Antibody variants against a CopC domain-containing protein

The target is a CopC domain-containing protein from Halomonadaceae: MVALVLALSLLSQTLWAHAHITDTHPPDGALLEQAPDTLVLQFDSPIRITQFDVSGPQGAVELSEDPTGPLAEEHTAMPAAALKAGDYQVVWRGIAEDGHTMSGDYRFTIQE

We start from this antibody Fv, its heavy (H:) and light (L:) chains each numbered sequentially: VH: QVQLQESGPGLVKPSQTLSLTCSFSGFSLSDDNYGIGWIRQPSGKGLEWLAYIWADDQKFYNPSLKSRLTISKDTSKNQVSLKITSVTAADTAVYFCARTINLYFDYWGQGTLVTVSS VL: DIQMTQSTSSLSASVGDRVTITCRASQRIDNDLAWYQQKPGKAVKLLIYYASKLQSGVPSRFSGSGSGTDYTLTISSLQQEDFATYFCQQYFNLPTTFGQGTKLEIK

Backbone model:
Amino acid sequence: MVALVLALSLLSQTLWAHAHITDTHPPDGALLEQAPDTLVLQFDSPIRITQFDVSGPQGAVELSEDPTGPLAEEHTAMPAAALKAGDYQVVWRGIAEDGHTMSGDYRFTIQE
Amino acid sequence: QVQLQESGPGLVKPSQTLSLTCSFSGFSLSDDNYGIGWIRQPSGKGLEWLAYIWADDQKFYNPSLKSRLTISKDTSKNQVSLKITSVTAADTAVYFCARTINLYFDYWGQGTLVTVSS
Amino acid sequence: DIQMTQSTSSLSASVGDRVTITCRASQRIDNDLAWYQQKPGKAVKLLIYYASKLQSGVPSRFSGSGSGTDYTLTISSLQQEDFATYFCQQYFNLPTTFGQGTKLEIK
């Protein structure tokens, strides 16, 4: 009974890992002493990012380099100007290689 | 100005291959952000999405027709082609091509009628 | 596959009326919904994307709203040129699918 339940739980976790973001820069929930130069999404399989919105203490953040377009496992964005101290949220959407749509968000804080 | 135009054979006999071409201007598929989709509309019926293709050659097909569909592009000619094999009367429709960035279609062609008849 | 239902196939209204057209998804689609206008002999025109964002060049009398499974297109003051068939599209999951359309007839 216990071994079967553990095996089913491991299978469920494996399936979810194939369908999600694996890392971000800054890390989700990070408290930073310096503004990051780049914002990065990492995935366990190729994805096309179709939406990448950044908001901060002064509203929407403009990007000089946008991660949308190419199918890739890693996507990089660059803010148009240095980010000021405050709380930030990144909201993203994409299409996985198999046609499934995906979305998520992550947050970080830049300390004064 | 963004413009798209479909061209096709008009009439195709059952079991043959239907070939369609989308010619477009005002943008290029050398820009990684753009894709082209194909959509069809049988007379008096709703719209059915067929396929997408993007500048990096990523392709998606409607699973209901996947084995019969081939989408391709010629970036230097600003053209996208769709082939549908083994056609039947059910493939009679107006065929549209349209531009996409984010999965919805911001510019459409006017459509071309294809009739499958013995 | 996600089915999109427009329960009203045709609708009659007068110039100046406020018109609402509805679209229901068979599951939640997280506002990945577009509205289109189709007139005979003309290219299909995008009106609304992301459920509520107005496409550039579309008159401000058009607006979109809704969430989850229920979405609406509103024309605040109907004009003579607005008679057409209107349909929705979900692009939350592939295959992307369309509503069957609502034909708007102006009296």

All structures and binding effects here are computed predictions, so experiments might tell a different story.

1. We begin with H:W54D/L:D30Q, for which the model predicts impaired binding. In the starting design, H:W54 in CDR-H2 rests against R48 and I95 of the target, whose residues carry no prefix, while L:D30 has no lasting contact. The variant cannot be placed reliably. Losing the aromatic ring is the likelier cause, though the pair does not separate the two mutations.

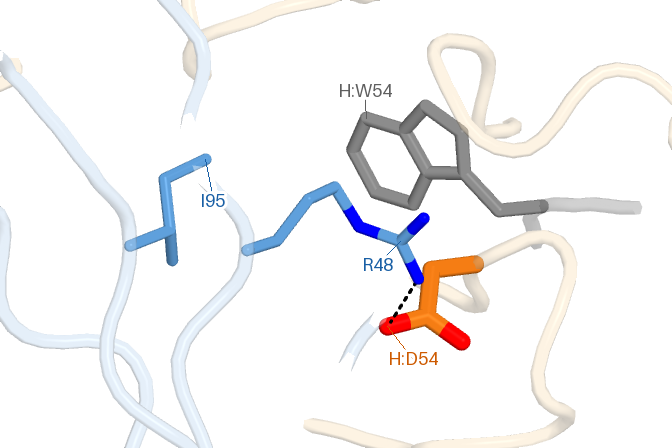
H:W54D, with the old side chain in gray, the new one in orange, and target residues R48 and I95 in blue. Throughout, dashed lines are the polar contacts of just the one model drawn; some don't hold up in repeat predictions, and the text doesn't count them.

2. Judged against the starting design, L:L94R is predicted to bind less well. This CDR-L3 leucine lies against target G99, and with arginine the model finds no dependable binding arrangement. Glycine lets a neighbor come right up to the backbone, which may suit a nonpolar leucine better than a long, charged side chain.

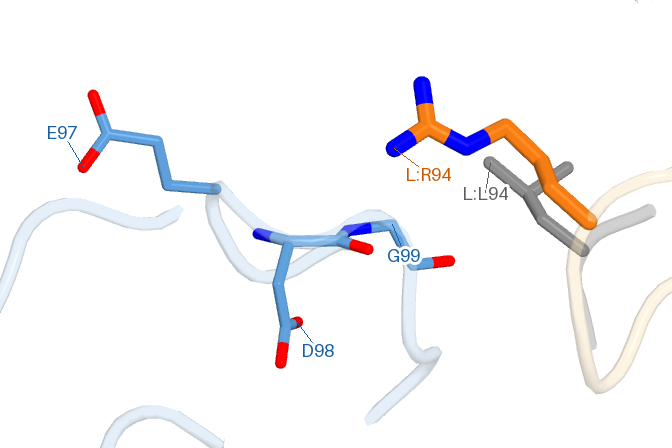
L:L94R beside target residues E97, D98 and G99.

3. With H:W54P, the modelled interaction suffers. Tryptophan offers a broad face to R48 and I95, whereas the proline variant has no clear position on the target. Proline cannot supply that surface and also constrains the backbone, so either lost packing or a distorted CDR-H2 could be responsible.

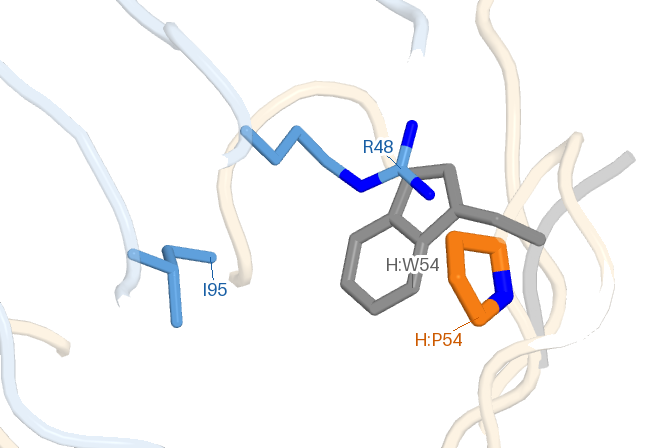
H:W54P laid onto the earlier design's pose, with target R48 and I95.

4. For H:L103Y, the prediction is weaker binding. H:L103 in CDR-H3 makes a hydrophobic contact with I95, and once it becomes tyrosine the geometry of the complex is uncertain. A plausible reading is that a rigid ring with a polar tip does not fit the space that leucine fills.

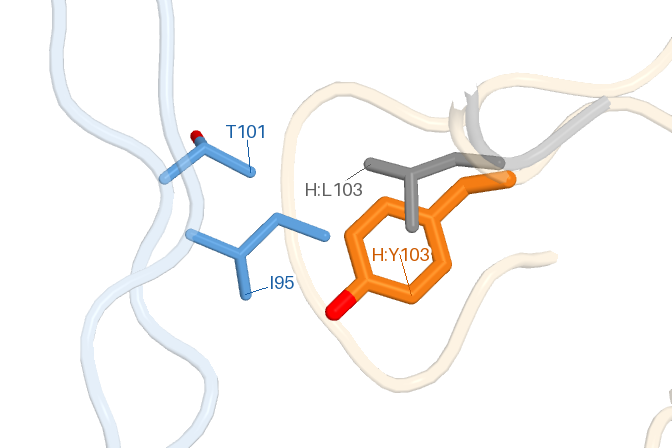
H:L103Y superimposed on the earlier pose, near target I95 and T101.

5. Compared with the starting design, still the best design so far, H:Q58V/H:F60T lowers predicted binding. H:Q58 hydrogen-bonds to R48 and touches L71, while H:F60 covers I95 and G99. The variant yields no trustworthy structure. Valine cannot make that hydrogen bond and threonine offers much less surface than phenylalanine, so either mutation could be costly.

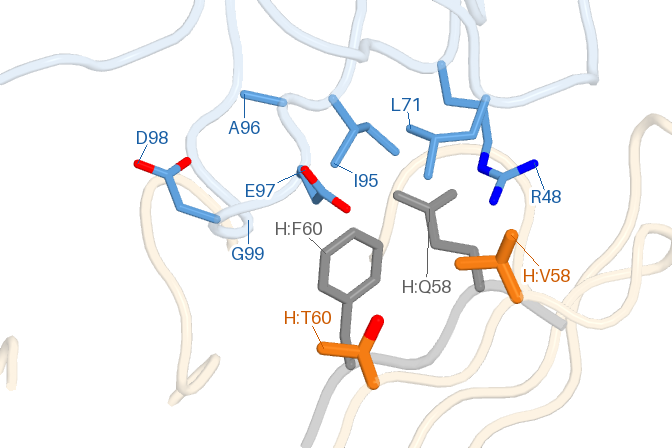
H:Q58V/H:F60T with target R48, L71 and the stretch from I95 to G99.

6. With H:N102D, the predicted interaction benefits. The asparagine in CDR-H3 simply leans on T50. Aspartate keeps that contact, adds a hydrogen bond to T50 and forms a salt bridge with R93, so the gain probably comes from placing a negative charge beside the arginine with little change in size. Elsewhere, H:N33 and L:F92 gain hydrogen bonds to the backbones of G69 and T101, respectively, while H:Q58 loses its packing against R48. We carry this mutation forward.

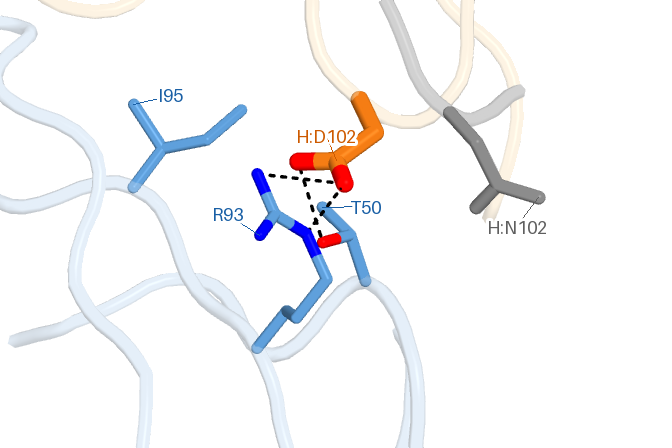
H:N102D among target residues T50, R93 and I95.

7. For H:D32S, the model reports essentially unaltered binding. The CDR-H1 aspartate sits against the target loop at G69 and P70. Serine makes no persistent contact, and neighboring H:N33 loses its hydrogen bond to the G69 backbone. These contacts apparently contribute little, and we keep the aspartate.

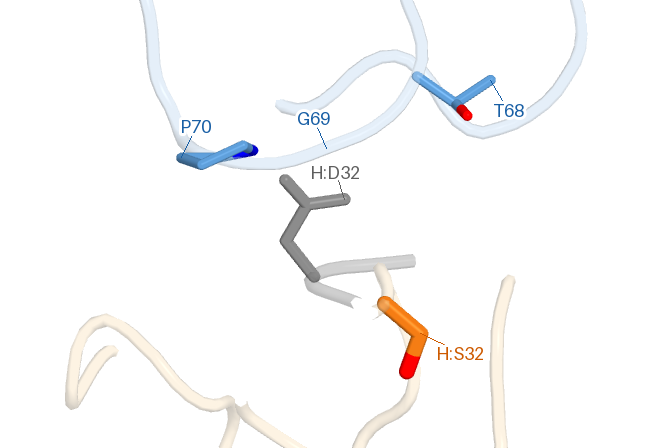
H:D32S next to target T68, G69 and P70.

8. Against the best design so far, L:Y50W/L:L94D is expected to diminish binding. At L:50, tryptophan retains the tyrosine's contact with R93 and also reaches Q51. At L:94, aspartate only grazes D98 and G99, where leucine sits firmly on G99, and H:N33 also loses its packing on T68. A carboxylate beside the acidic D98 looks unfavorable, but we cannot clear the tryptophan of blame.

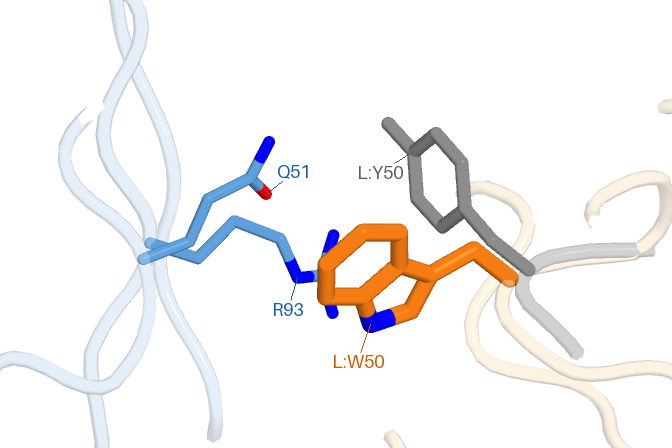
L:Y50W with target Q51 and R93.

9. In the H:N33K/H:W54Y variant, the computed interaction improves. H:N33 hydrogen-bonds to T68 and the G69 backbone, whereas lysine merely brushes them. Tyrosine at H:54 stays against R48 but gives up I95, and H:F60 loses touch with I95 and E97. These losses do not explain the improvement, and neither mutation can be credited alone. Both go forward, joining H:N102D.

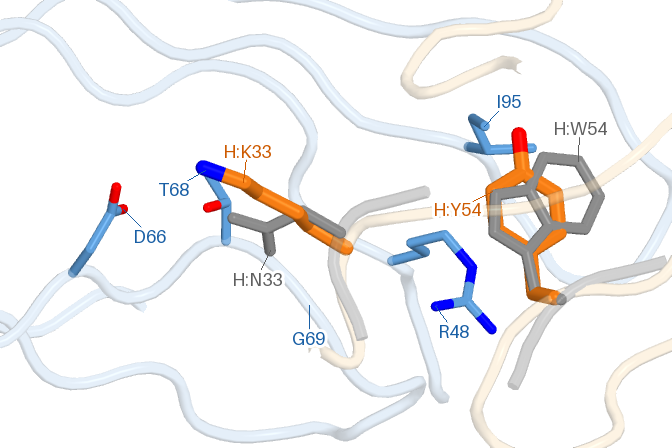
H:N33K/H:W54Y with target R48, D66, T68, G69 and I95.

10. The model's verdict on H:Y54E is severely impaired binding. The tyrosine ring lies against R48, and with glutamate no convincing complex emerges. You might expect an acid to pair well with arginine, but H:D56 already supplies such a partner. Position H:54 seems instead to need a broad aromatic face.

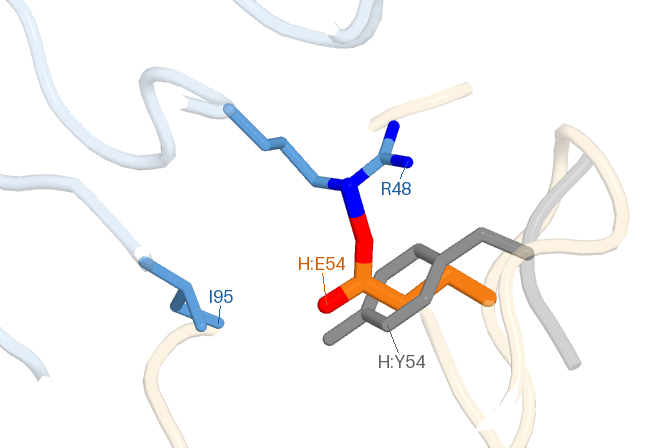
H:Y54E near target R48 and I95.

11. Relative to the best design so far, H:L103V/L:Y50N confers weaker predicted binding. Valine still touches I95. Asparagine keeps the tyrosine's hydrogen bond to Q51 but no longer reaches R93. H:D102 gains a hydrogen bond to Q51, while those from H:D56 to L71 and from L:D32 to T101 disappear, as does the contact of L:F92 with target H100. The shorter side chains may loosen the fit, though their shares are unknown.

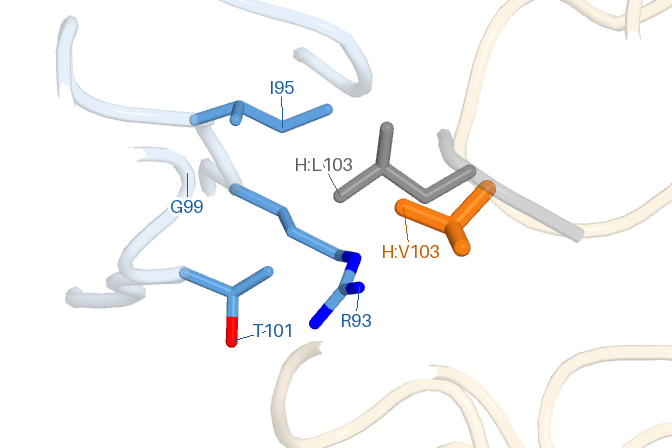
H:L103V with target R93, I95, G99 and T101.

12. With L:Y50E, the modelled interaction is largely unaffected. This CDR-L2 tyrosine hydrogen-bonds to Q51 and R93 and lies along the arginine. Glutamate stays against R93 and trades the hydrogen bonds for a salt bridge. The exchange appears roughly even, and tyrosine remains in the design.

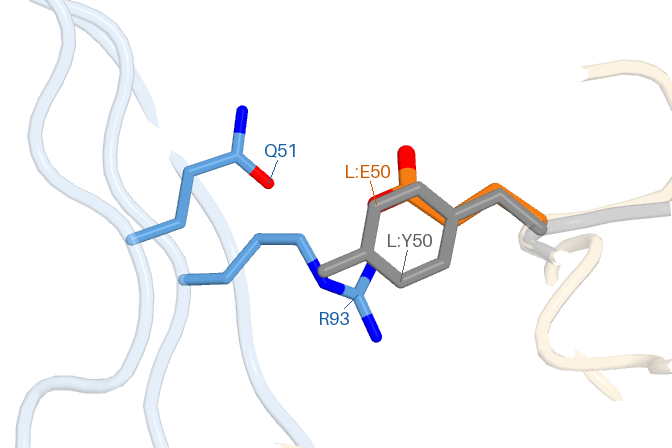
L:Y50E beside target Q51 and R93.

13. For H:Y54H, the model gives impaired binding. Histidine preserves the contact with R48 and even adds a hydrogen bond to it. However, H:D32 loses its backbone hydrogen bond to R48 and its contact with P70, and H:D56 lets go of the L71 backbone. The smaller, more polar ring may support this neighborhood less well, so a new hydrogen bond need not mean a better interface.

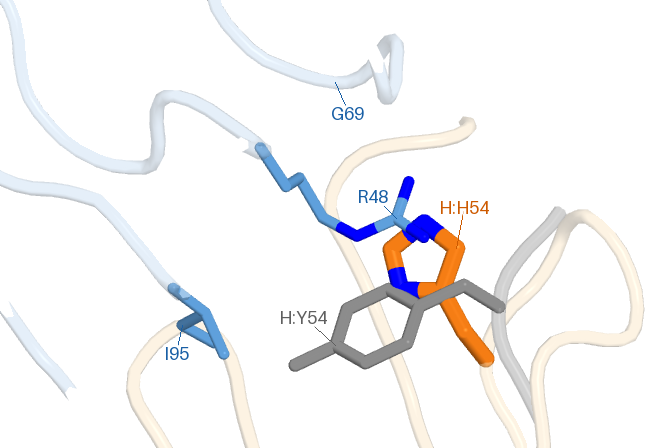
H:Y54H with target R48, G69 and I95.

14. Judged against the best design so far, H:L103G greatly diminishes predicted binding. Leucine presses against I95, which glycine scarcely reaches, and both H:D56 and H:Q58 lose contacts with L71. Removing the side chain probably leaves a hydrophobic gap and makes CDR-H3 more flexible. Since tyrosine also fares poorly here, the position appears to need a particular size and shape.

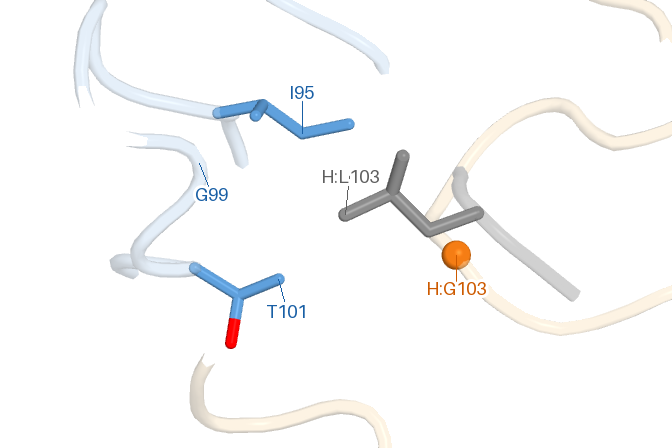
H:L103G near target I95, G99 and T101.

15. With H:Y54N/H:D102T, the predicted interaction suffers badly. These mutations remove both the ring against R48 and the carboxylate that engages T50 and R93, and the model cannot settle on a bound structure. Earlier single mutations show that both positions matter, so both losses may contribute.

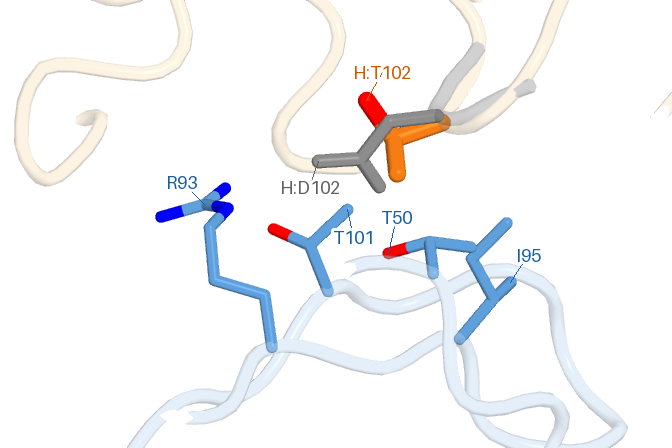
H:D102T laid onto the earlier pose, with target T50, R93, I95 and T101.

16. For L:D32V, the model predicts improved binding. This CDR-L1 aspartate forms a salt bridge with R93 and a hydrogen bond to T101, while valine simply nestles against R93. H:Y54 and H:F60 now reach I95, and L:Y50 settles against Q51, although H:Q58 loses L71 and L:F92 loses some contact with target H100 and T101. With H:D102 already pairing with R93, nonpolar packing may be worth more here than another charge. We keep the valine.

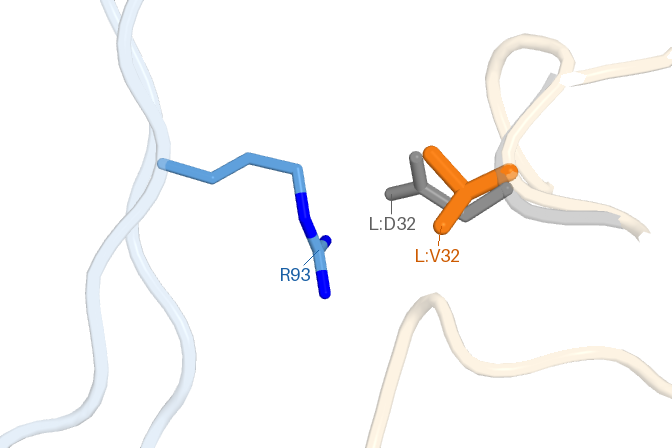
L:D32V beside target R93, with the old binder laid onto the new pose.

17. Set against this updated design, H:D32S brings no appreciable change in predicted binding. Aspartate and serine both lie against G69 and P70, and both hydrogen-bond to R48 through their backbone. That bond needs no particular side chain, which may explain the tolerance. The aspartate stays.

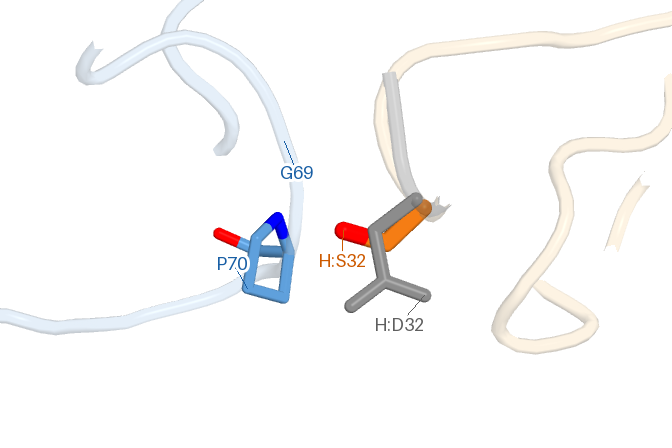
H:D32S with target G69 and P70.

The best design overall carries H:N33K/H:W54Y/H:N102D/L:D32V. Its interface is modelled with confidence, and it is predicted to bind far better than the start. Here is its sequence: VH: QVQLQESGPGLVKPSQTLSLTCSFSGFSLSDDKYGIGWIRQPSGKGLEWLAYIYADDQKFYNPSLKSRLTISKDTSKNQVSLKITSVTAADTAVYFCARTIDLYFDYWGQGTLVTVSS VL: DIQMTQSTSSLSASVGDRVTITCRASQRIDNVLAWYQQKPGKAVKLLIYYASKLQSGVPSRFSGSGSGTDYTLTISSLQQEDFATYFCQQYFNLPTTFGQGTKLEIK

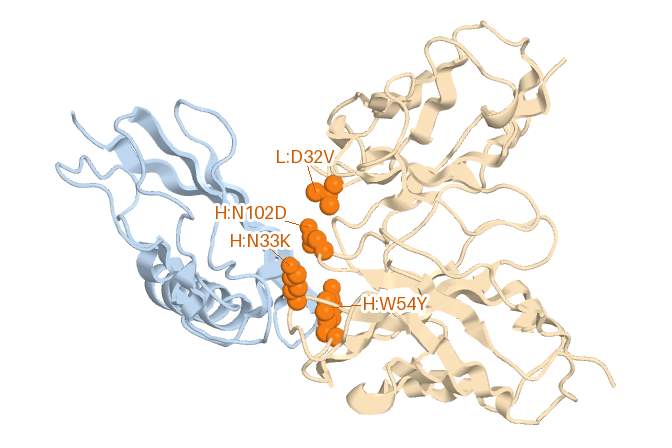
The whole final complex, with the target in pale blue, the binder in pale orange, and side chains that differ from the start as orange spheres.

So what does this target want from a binder? The predictions favor an interface built around its strand residues R48, R93 and I95. At R48, they favor a large aromatic side chain at H:54, with H:D56 supplying a salt bridge and H:Q58 a hydrogen bond. Tryptophan and tyrosine both serve, and tyrosine's advantage is seen only together with H:K33. At I95, they favor leucine at H:103, with H:F60 alongside, and at nearby G99, leucine at L:94.

Around R93, the preferred combination is aspartate at H:102, which also engages T50, and a small hydrophobic valine at L:32. Position L:50 accepts tyrosine or glutamate, and H:32 accepts aspartate or serine. The final model also has a salt bridge from L:K53 to target D53 and hydrogen bonds from CDR-L3 to R93 and T101, though no trial tests these directly.

The predictions argue against acids, proline or histidine at H:54, glycine or tyrosine at H:103, and arginine at L:94. Aspartate at L:94 and smaller residues at H:58 and H:60 are also suspect, though they appear only in paired mutations. Above all, an arginine on the target does not call for an acid at every neighboring position: the model favors a well-placed carboxylate with aromatic or aliphatic packing around it.